Design review of a minibinder against SepF

The target is the cell division protein SepF from Clostridia, possibly a single domain of it.

Target sequence: MGQAGNSWNSKKKGSNVISLHAVKNMKIIVMRPTSFEKVMNYAADLKNRHPVVLNFEGTDGETARRIIDFMSGVTYALGGTVEKISSSIFAFLPNNVEIIGDIEDYIHIKNKV

Starting binder sequence: MNERLKELLEKVGGNQEFFRELYYREYRFARSEGKSEEEALEEADEAFLPLIKFVIKQQEEEEEENN

The predicted pose of the binder on its target:
């Protein structure tokens, strides 16, 4: 795959970004959860190998914590990774997907749950 | 933790401690809200059951693919 991946991106790639953009026909599920009720739907999406991005802006902090803990357990069981994108946004990734950059690996944190 | 959940958790294998800690976080959260020990256990049991069933089903599916 070298440094010139023209087959999936006419730009030079380069930088630390070859992960999500390189995946063909990937569906990325983006939601703003307001309750725990739909968490099994998110788990099913991740099991189907779709990254799930949850934006907790406006979500009660305790509800967000419960959803994050549940999804972290699901992601762990599926061999994936969890990335904290910002204070309110978390990405739950299948095992073949990674985000490369300056952010702290959130998997480290889920072992202390 | 009720007996059904204990049996299910045993099937998870080497990662049991991770999921056990998630269970106790739910329990402690309920107790911090002022709920009795019995109520907190019931809530933790209810929150935990779908997660552990999901995990076990996933493990069984992976084993079927490998065998």
């Amino acid at each position: 795959m070298g440094q010139a991946g023209n087959s999936w991106n006419s730009k030079k790639k380069g930088s630390n970004v070859i992960s999500l953009h390189a995946v063909k026909n990937m569906k990325i599920i983006v939601m703003r959860p307001t309750s725990f009720e739909k968490v099994m739907n998110y788990a099913a999406d991740l099991k189907n190998r779709h990254p799930v991005v949850l934006n907790f802006e406006g979500t009660d902090g305790e509800t967000a914590r419960r959803i994050i803990d549940f999804m972290s357990g699901v992601t762990y069981a599926l061999g994936g990774t969890v990335e904290k994108i910002s204070s309110s946004i978390f990405a739950f990734l299948p095992n073949n997907v990674e985000i490369i950059g300056d952010i702290e690996d959130y998997i480290h944190i889920k072992n202390k749950v | 933790m009720n007996e059904r959940l204990k049996e299910l958790l045993e099937k998870v294998g080497g990662n049991q401690e991770f999921f056990r800690e998630l269970y106790y976080r739910e329990y402690r959260f309920a107790r911090s809200e002022g709920k009795s020990e019995e109520e907190a256990l019931e809530e933790a049991d209810e929150a935990f059951l779908p997660l552990i069933k999901f995990v076990i089903k996933q493990q069984e599916e992976e084993e079927e693919e490998n065998n």

All structures and binding outcomes here are computed predictions, not laboratory measurements.

With Q58P, the binder is predicted to grip the target worse than the starting sequence, which remains the working design. Q58, in the binder's third helix, rests against target L78. The proline candidate has no reliable placement on the target, so its contacts cannot be read. Proline lacks a backbone NH and tends to bend helices, which is a plausible cause.

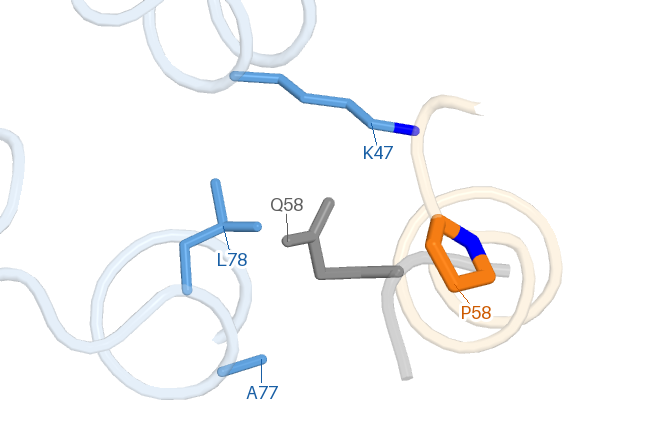
Q58P near target K47, A77 and L78, with the old side chain in gray, the new one in orange and target residues in blue. Only one of the repeated predictions is pictured each time, with dashes for its possible hydrogen bonds; the text counts only contacts that most of the models share.

With R25N, the modelled binder appears to hold the target less tightly, and the substitution is dropped. R25, in the binder's second helix, forms a salt bridge with target D69 while lying near the like charge of target R65. Asparagine is shorter and neutral, so it would give up both the attraction and the repulsion. Losing the bridge may matter more, but the candidate's position is too uncertain to confirm this.

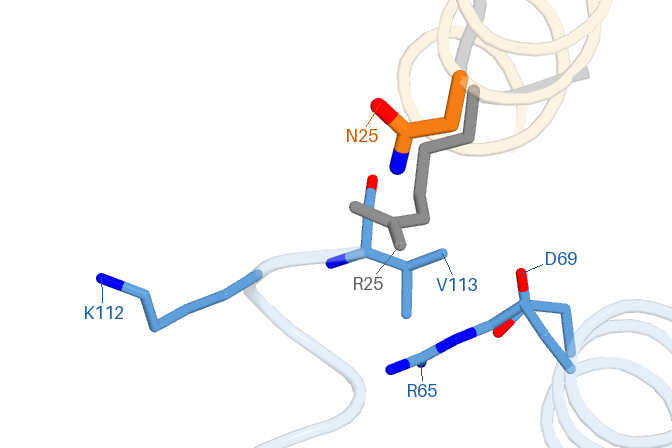
R25N laid onto the earlier design's pose, with target R65, D69, K112 and V113.

The E62L candidate is expected to bind less strongly than the working design and is set aside. The binder's E62, late in the third helix, only grazes target A77, and with leucine there the complex settles into no dependable arrangement. So marginal a contact does not explain the loss.

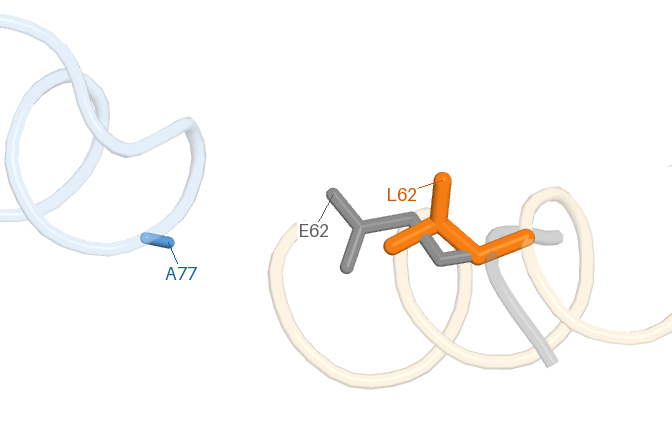
E62L laid onto the earlier design's pose, beside target A77.

For E26T, predicted binding is worse, and the working design stays as it is. The binder's E26, on the second helix, pairs with target R66 but also sits close to the negative charge of target D69. Threonine removes the charge, yet it is probably too short to make useful contacts with either residue, and its branched side chain is less comfortable in a helix. This candidate also lacks a trustworthy pose.

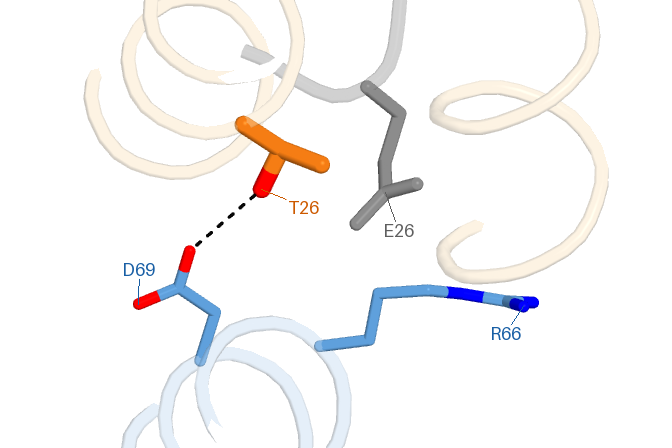
E26T with target R66 and D69.

F18Y makes the binder bind far better in the prediction, and it enters the working design. F18, in the second helix, lies against target G73 and Y76. Tyrosine keeps the ring contact with Y76 and adds a hydrogen bond to the backbone of target S72, so the hydroxyl may help fix the helix in place. Other contacts shift as well. Binder P50 now meets target F70, binder F29 leaves target R66, and binder E26 loses its salt bridge to R66 and presses against target D69. The gain may therefore reflect a reseating of the binder as much as one new bond.

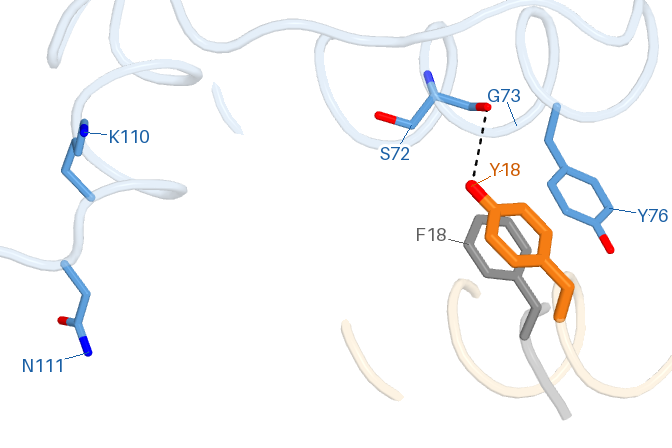
F18Y with target S72, G73, Y76, K110 and N111.

With E26Q, the binder is computed to grip the target better, and the substitution is carried forward. In the working design, binder E26 lies against target D69, acid against acid, with no salt bridge to compensate. Glutamine has the same reach without the charge, and its amide can donate hydrogen bonds. It bonds to D69 and to the backbone of target R65, and packs against both R66 and D69. The likely benefit is that a repulsive pair becomes a favorable one.

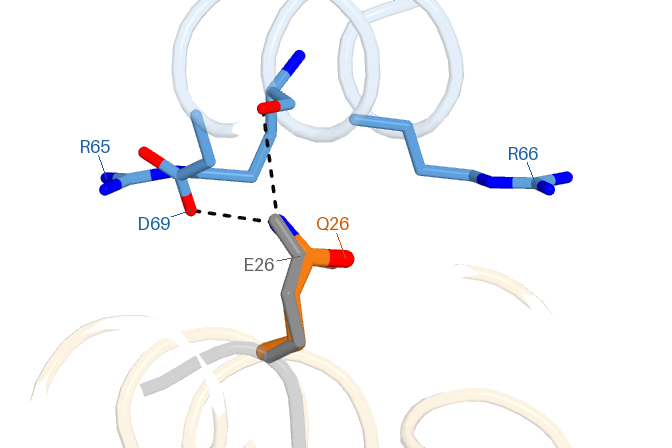
E26Q with target R65, R66 and D69.

With Q26K, the binder appears in the model to bind much less tightly, so glutamine stays. Lysine might seem a natural partner for target D69, but it hardly reaches that residue and keeps none of the hydrogen bonds of binder Q26. The damage spreads: binder N15 and Y18 lose their hydrogen bonds to target Y76 and S72, and binder F29 comes off target E62. Target R65 and R66 probably repel a positive side chain here, so the whole neighborhood has to be considered when choosing a charge.

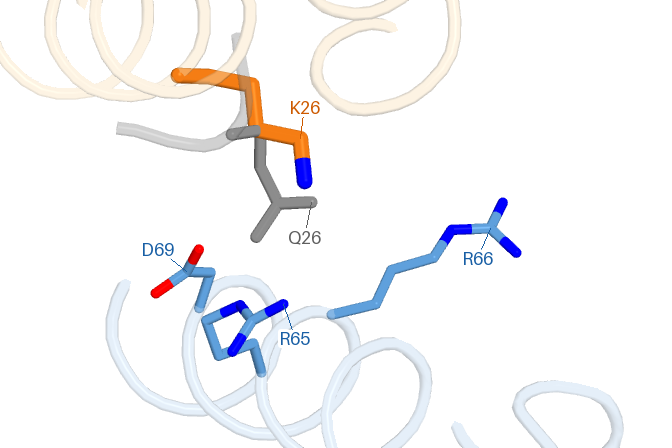
Q26K with target R65, R66 and D69.

The A47T candidate is predicted to bind more strongly and becomes the working design. A47, in the binder's third helix, is only in glancing contact with target F36 and R66. Threonine packs against F36 and hydrogen bonds to R66, which suggests that a small side chain with both a methyl and a hydroxyl suits this boundary between an aromatic ring and a charged group. The gain comes even though binder Q26 gives up its bond to the R65 backbone and its packing on D69, while keeping its hydrogen bond to D69.

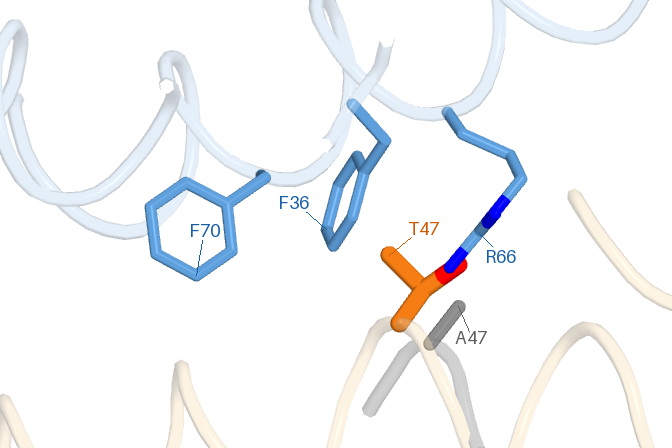
A47T with target F36, R66 and F70.

For Q58E, expected binding is about equal to that of the working design, and the substitution is not kept. Binder Q58 by now hydrogen bonds to target K47 as well as resting on target L78. Glutamate keeps the L78 contact, packs on K47 and replaces the hydrogen bond with a salt bridge, while binder T47 adds packing on target R66. Binder E61 already pairs with K47, so a second acid may have little to add.

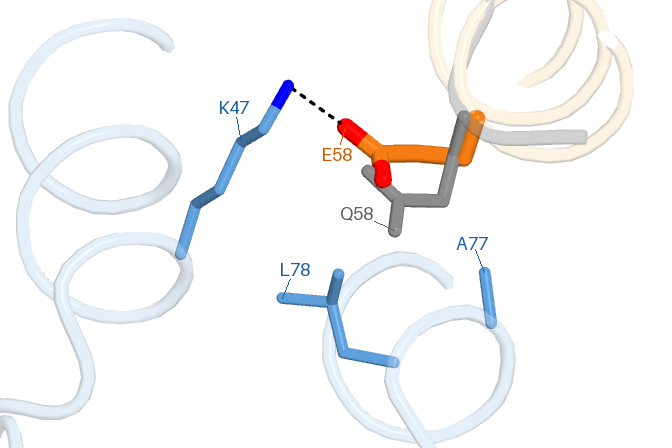
Q58E with target K47, A77 and L78.

E46K makes essentially no difference to predicted binding, and the working design keeps its glutamate. Position 46, on the binder's third helix, only skims target F36 and R66 with either side chain, although neighboring T47 picks up packing on R66. That a full charge reversal has so little effect suggests this position lies outside the productive interface.

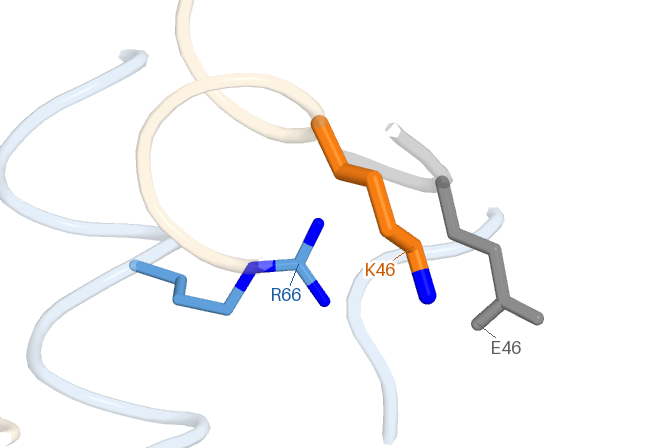
E46K beside target R66.

With V55I, the binder is predicted to grip the target worse, and valine is retained. V55, in the binder's third helix, sits on target A77, and isoleucine does the same. The differences are nearby: binder F54 loses target L78 and picks up target M40, and binder T47 gains packing on target R66. The extra carbon finds no new partner and may nudge the helix enough to pull F54 from a better seat.

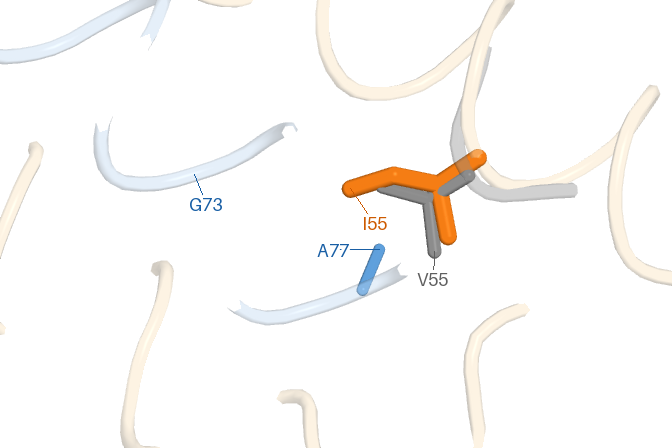
V55I with target G73 and A77.

With Q26P, modelled binding is far weaker, and the candidate is rejected. Binder Q26 packs on target R66 and hydrogen bonds to target D69, whereas proline scarcely contacts D69 and offers no hydrogen bond donor. It probably distorts the second helix too. Binder R25 regains a salt bridge with D69, but that does not rescue the candidate.

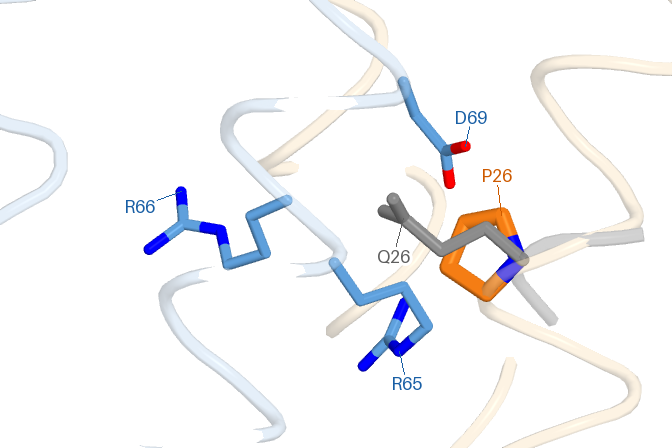
Q26P with target R65, R66 and D69.

The V55Q candidate is expected to bind less strongly than the working design and is not adopted. Like valine, glutamine touches target A77, but it brings a polar amide to a nonpolar contact. Binder F54 shifts again, this time leaving target A43 and meeting A77, and binder Q58 gains packing on target K47. Both replacements at position 55 are larger than valine and both disturb F54, so limited room is the simplest shared explanation.

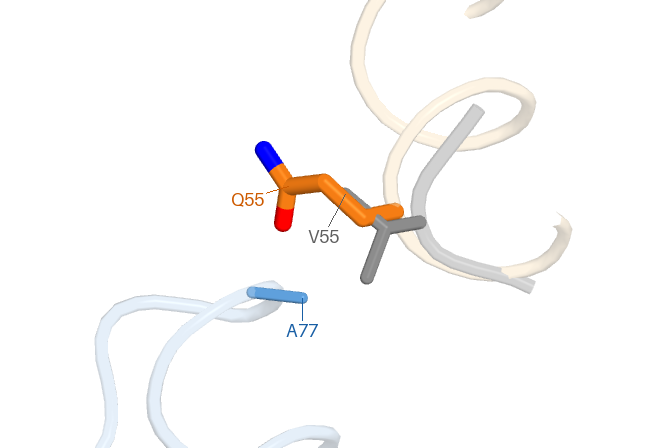
V55Q beside target A77.

For E61D, computed binding is about level with the working design, which is left unchanged. Binder E61, toward the end of the third helix, forms a salt bridge with target K47, and the shorter aspartate forms it too. The flexible lysine can presumably accommodate either length.

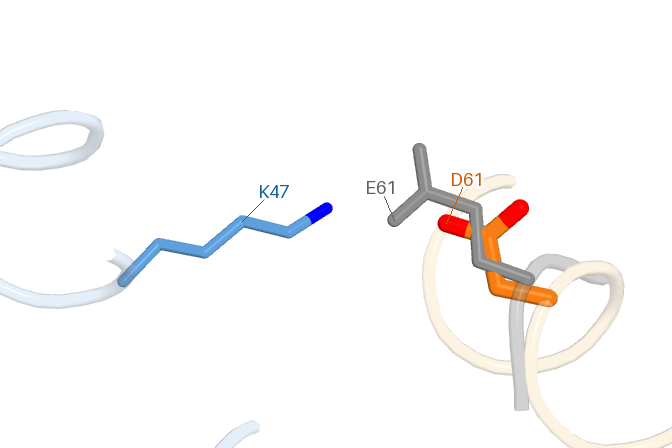
E61D with target K47.

L22I leaves predicted binding much as it was and is not carried forward. L22, on the binder's second helix, packs against target D69, and isoleucine preserves that contact with the same volume in a different shape. The salt bridge from binder R25 to D69 reappears without a clear benefit, which suggests that it is not decisive in this design.

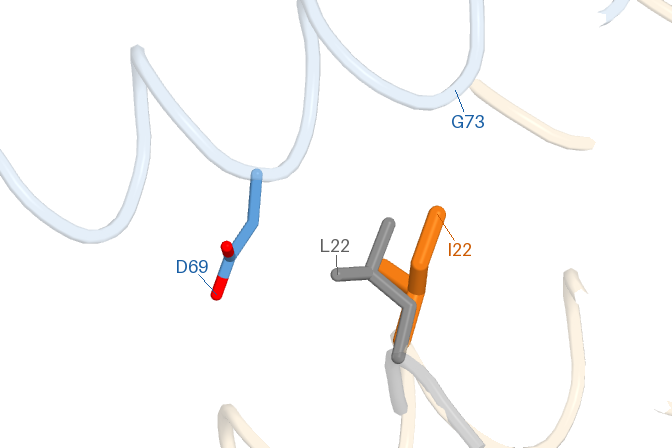
L22I with target D69 and G73, the old binder laid onto the new pose.

With E33Q, the binder is predicted to grip the target about the same, and glutamate stays. In the starting design, binder E33 on the second helix lies near the like charge of target E62, but in the working design it has no lasting target contact, and neither does glutamine. There is probably no repulsion left to relieve.

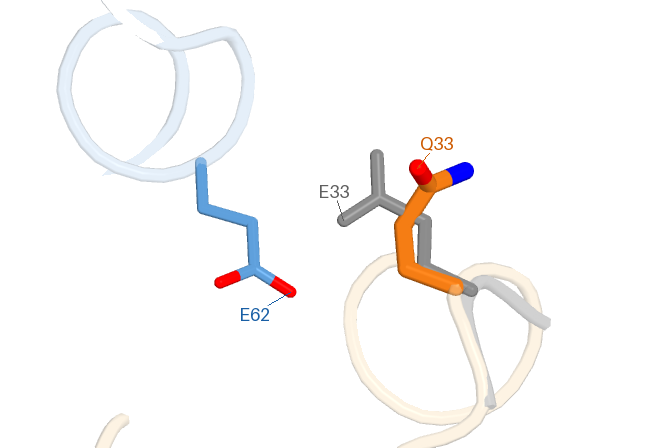
E33Q near target E62, the old binder laid onto the new pose.

The best design overall carries F18Y, E26Q and A47T. It is predicted to bind far better than the starting binder, and its interface is modelled with confidence.

Final binder sequence: MNERLKELLEKVGGNQEYFRELYYRQYRFARSEGKSEEEALEEADETFLPLIKFVIKQQEEEEEENN

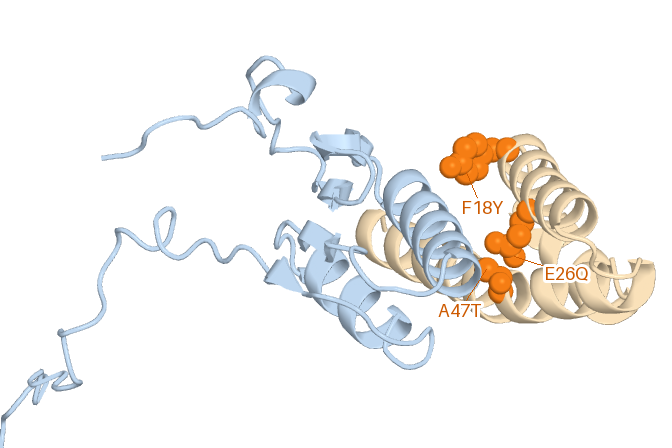
The whole final complex, with the target in pale blue, the binder in pale orange and the side chains that differ from the start as orange spheres.

The predictions favor a binder that lays two helices along the target's helical stretch from E62 to L78. On the binder's second helix, N15, Y18 and F19 gather around target Y76, with N15 hydrogen bonding to it and F19 also covering target G73. Tyrosine is strongly preferred to phenylalanine at 18, although its bond to the target S72 backbone is not a steady feature of the final model. Position 22 accepts leucine or isoleucine. Position 26 favors a neutral amide long enough to pack on target R66 and bond to target D69. Beyond it, binder F29 rests on target R65, and the binder's loop residue K35 pairs with target E62.

On the binder's third helix, the predictions favor threonine at 47, against target F36 and R66, followed by a nonpolar face. Binder P50 and L51 cover target F70, L51 also meets G73 and V74, and F54 sits among target A43, V74 and L78. The importance of those three binder residues is inferred from contacts alone, since none is substituted here. Position 55 does best with compact valine over target A77. Target K47 is served about equally by glutamine or glutamate at binder position 58, and by either acid at 61.

The models argue against proline at binder positions 26 and 58, a charged or short side chain at 26, and larger side chains at 55. R25N and E62L also weaken predicted binding in the starting design, for less certain reasons, while the charge changes tried at peripheral positions 33 and 46 bring no predicted gain.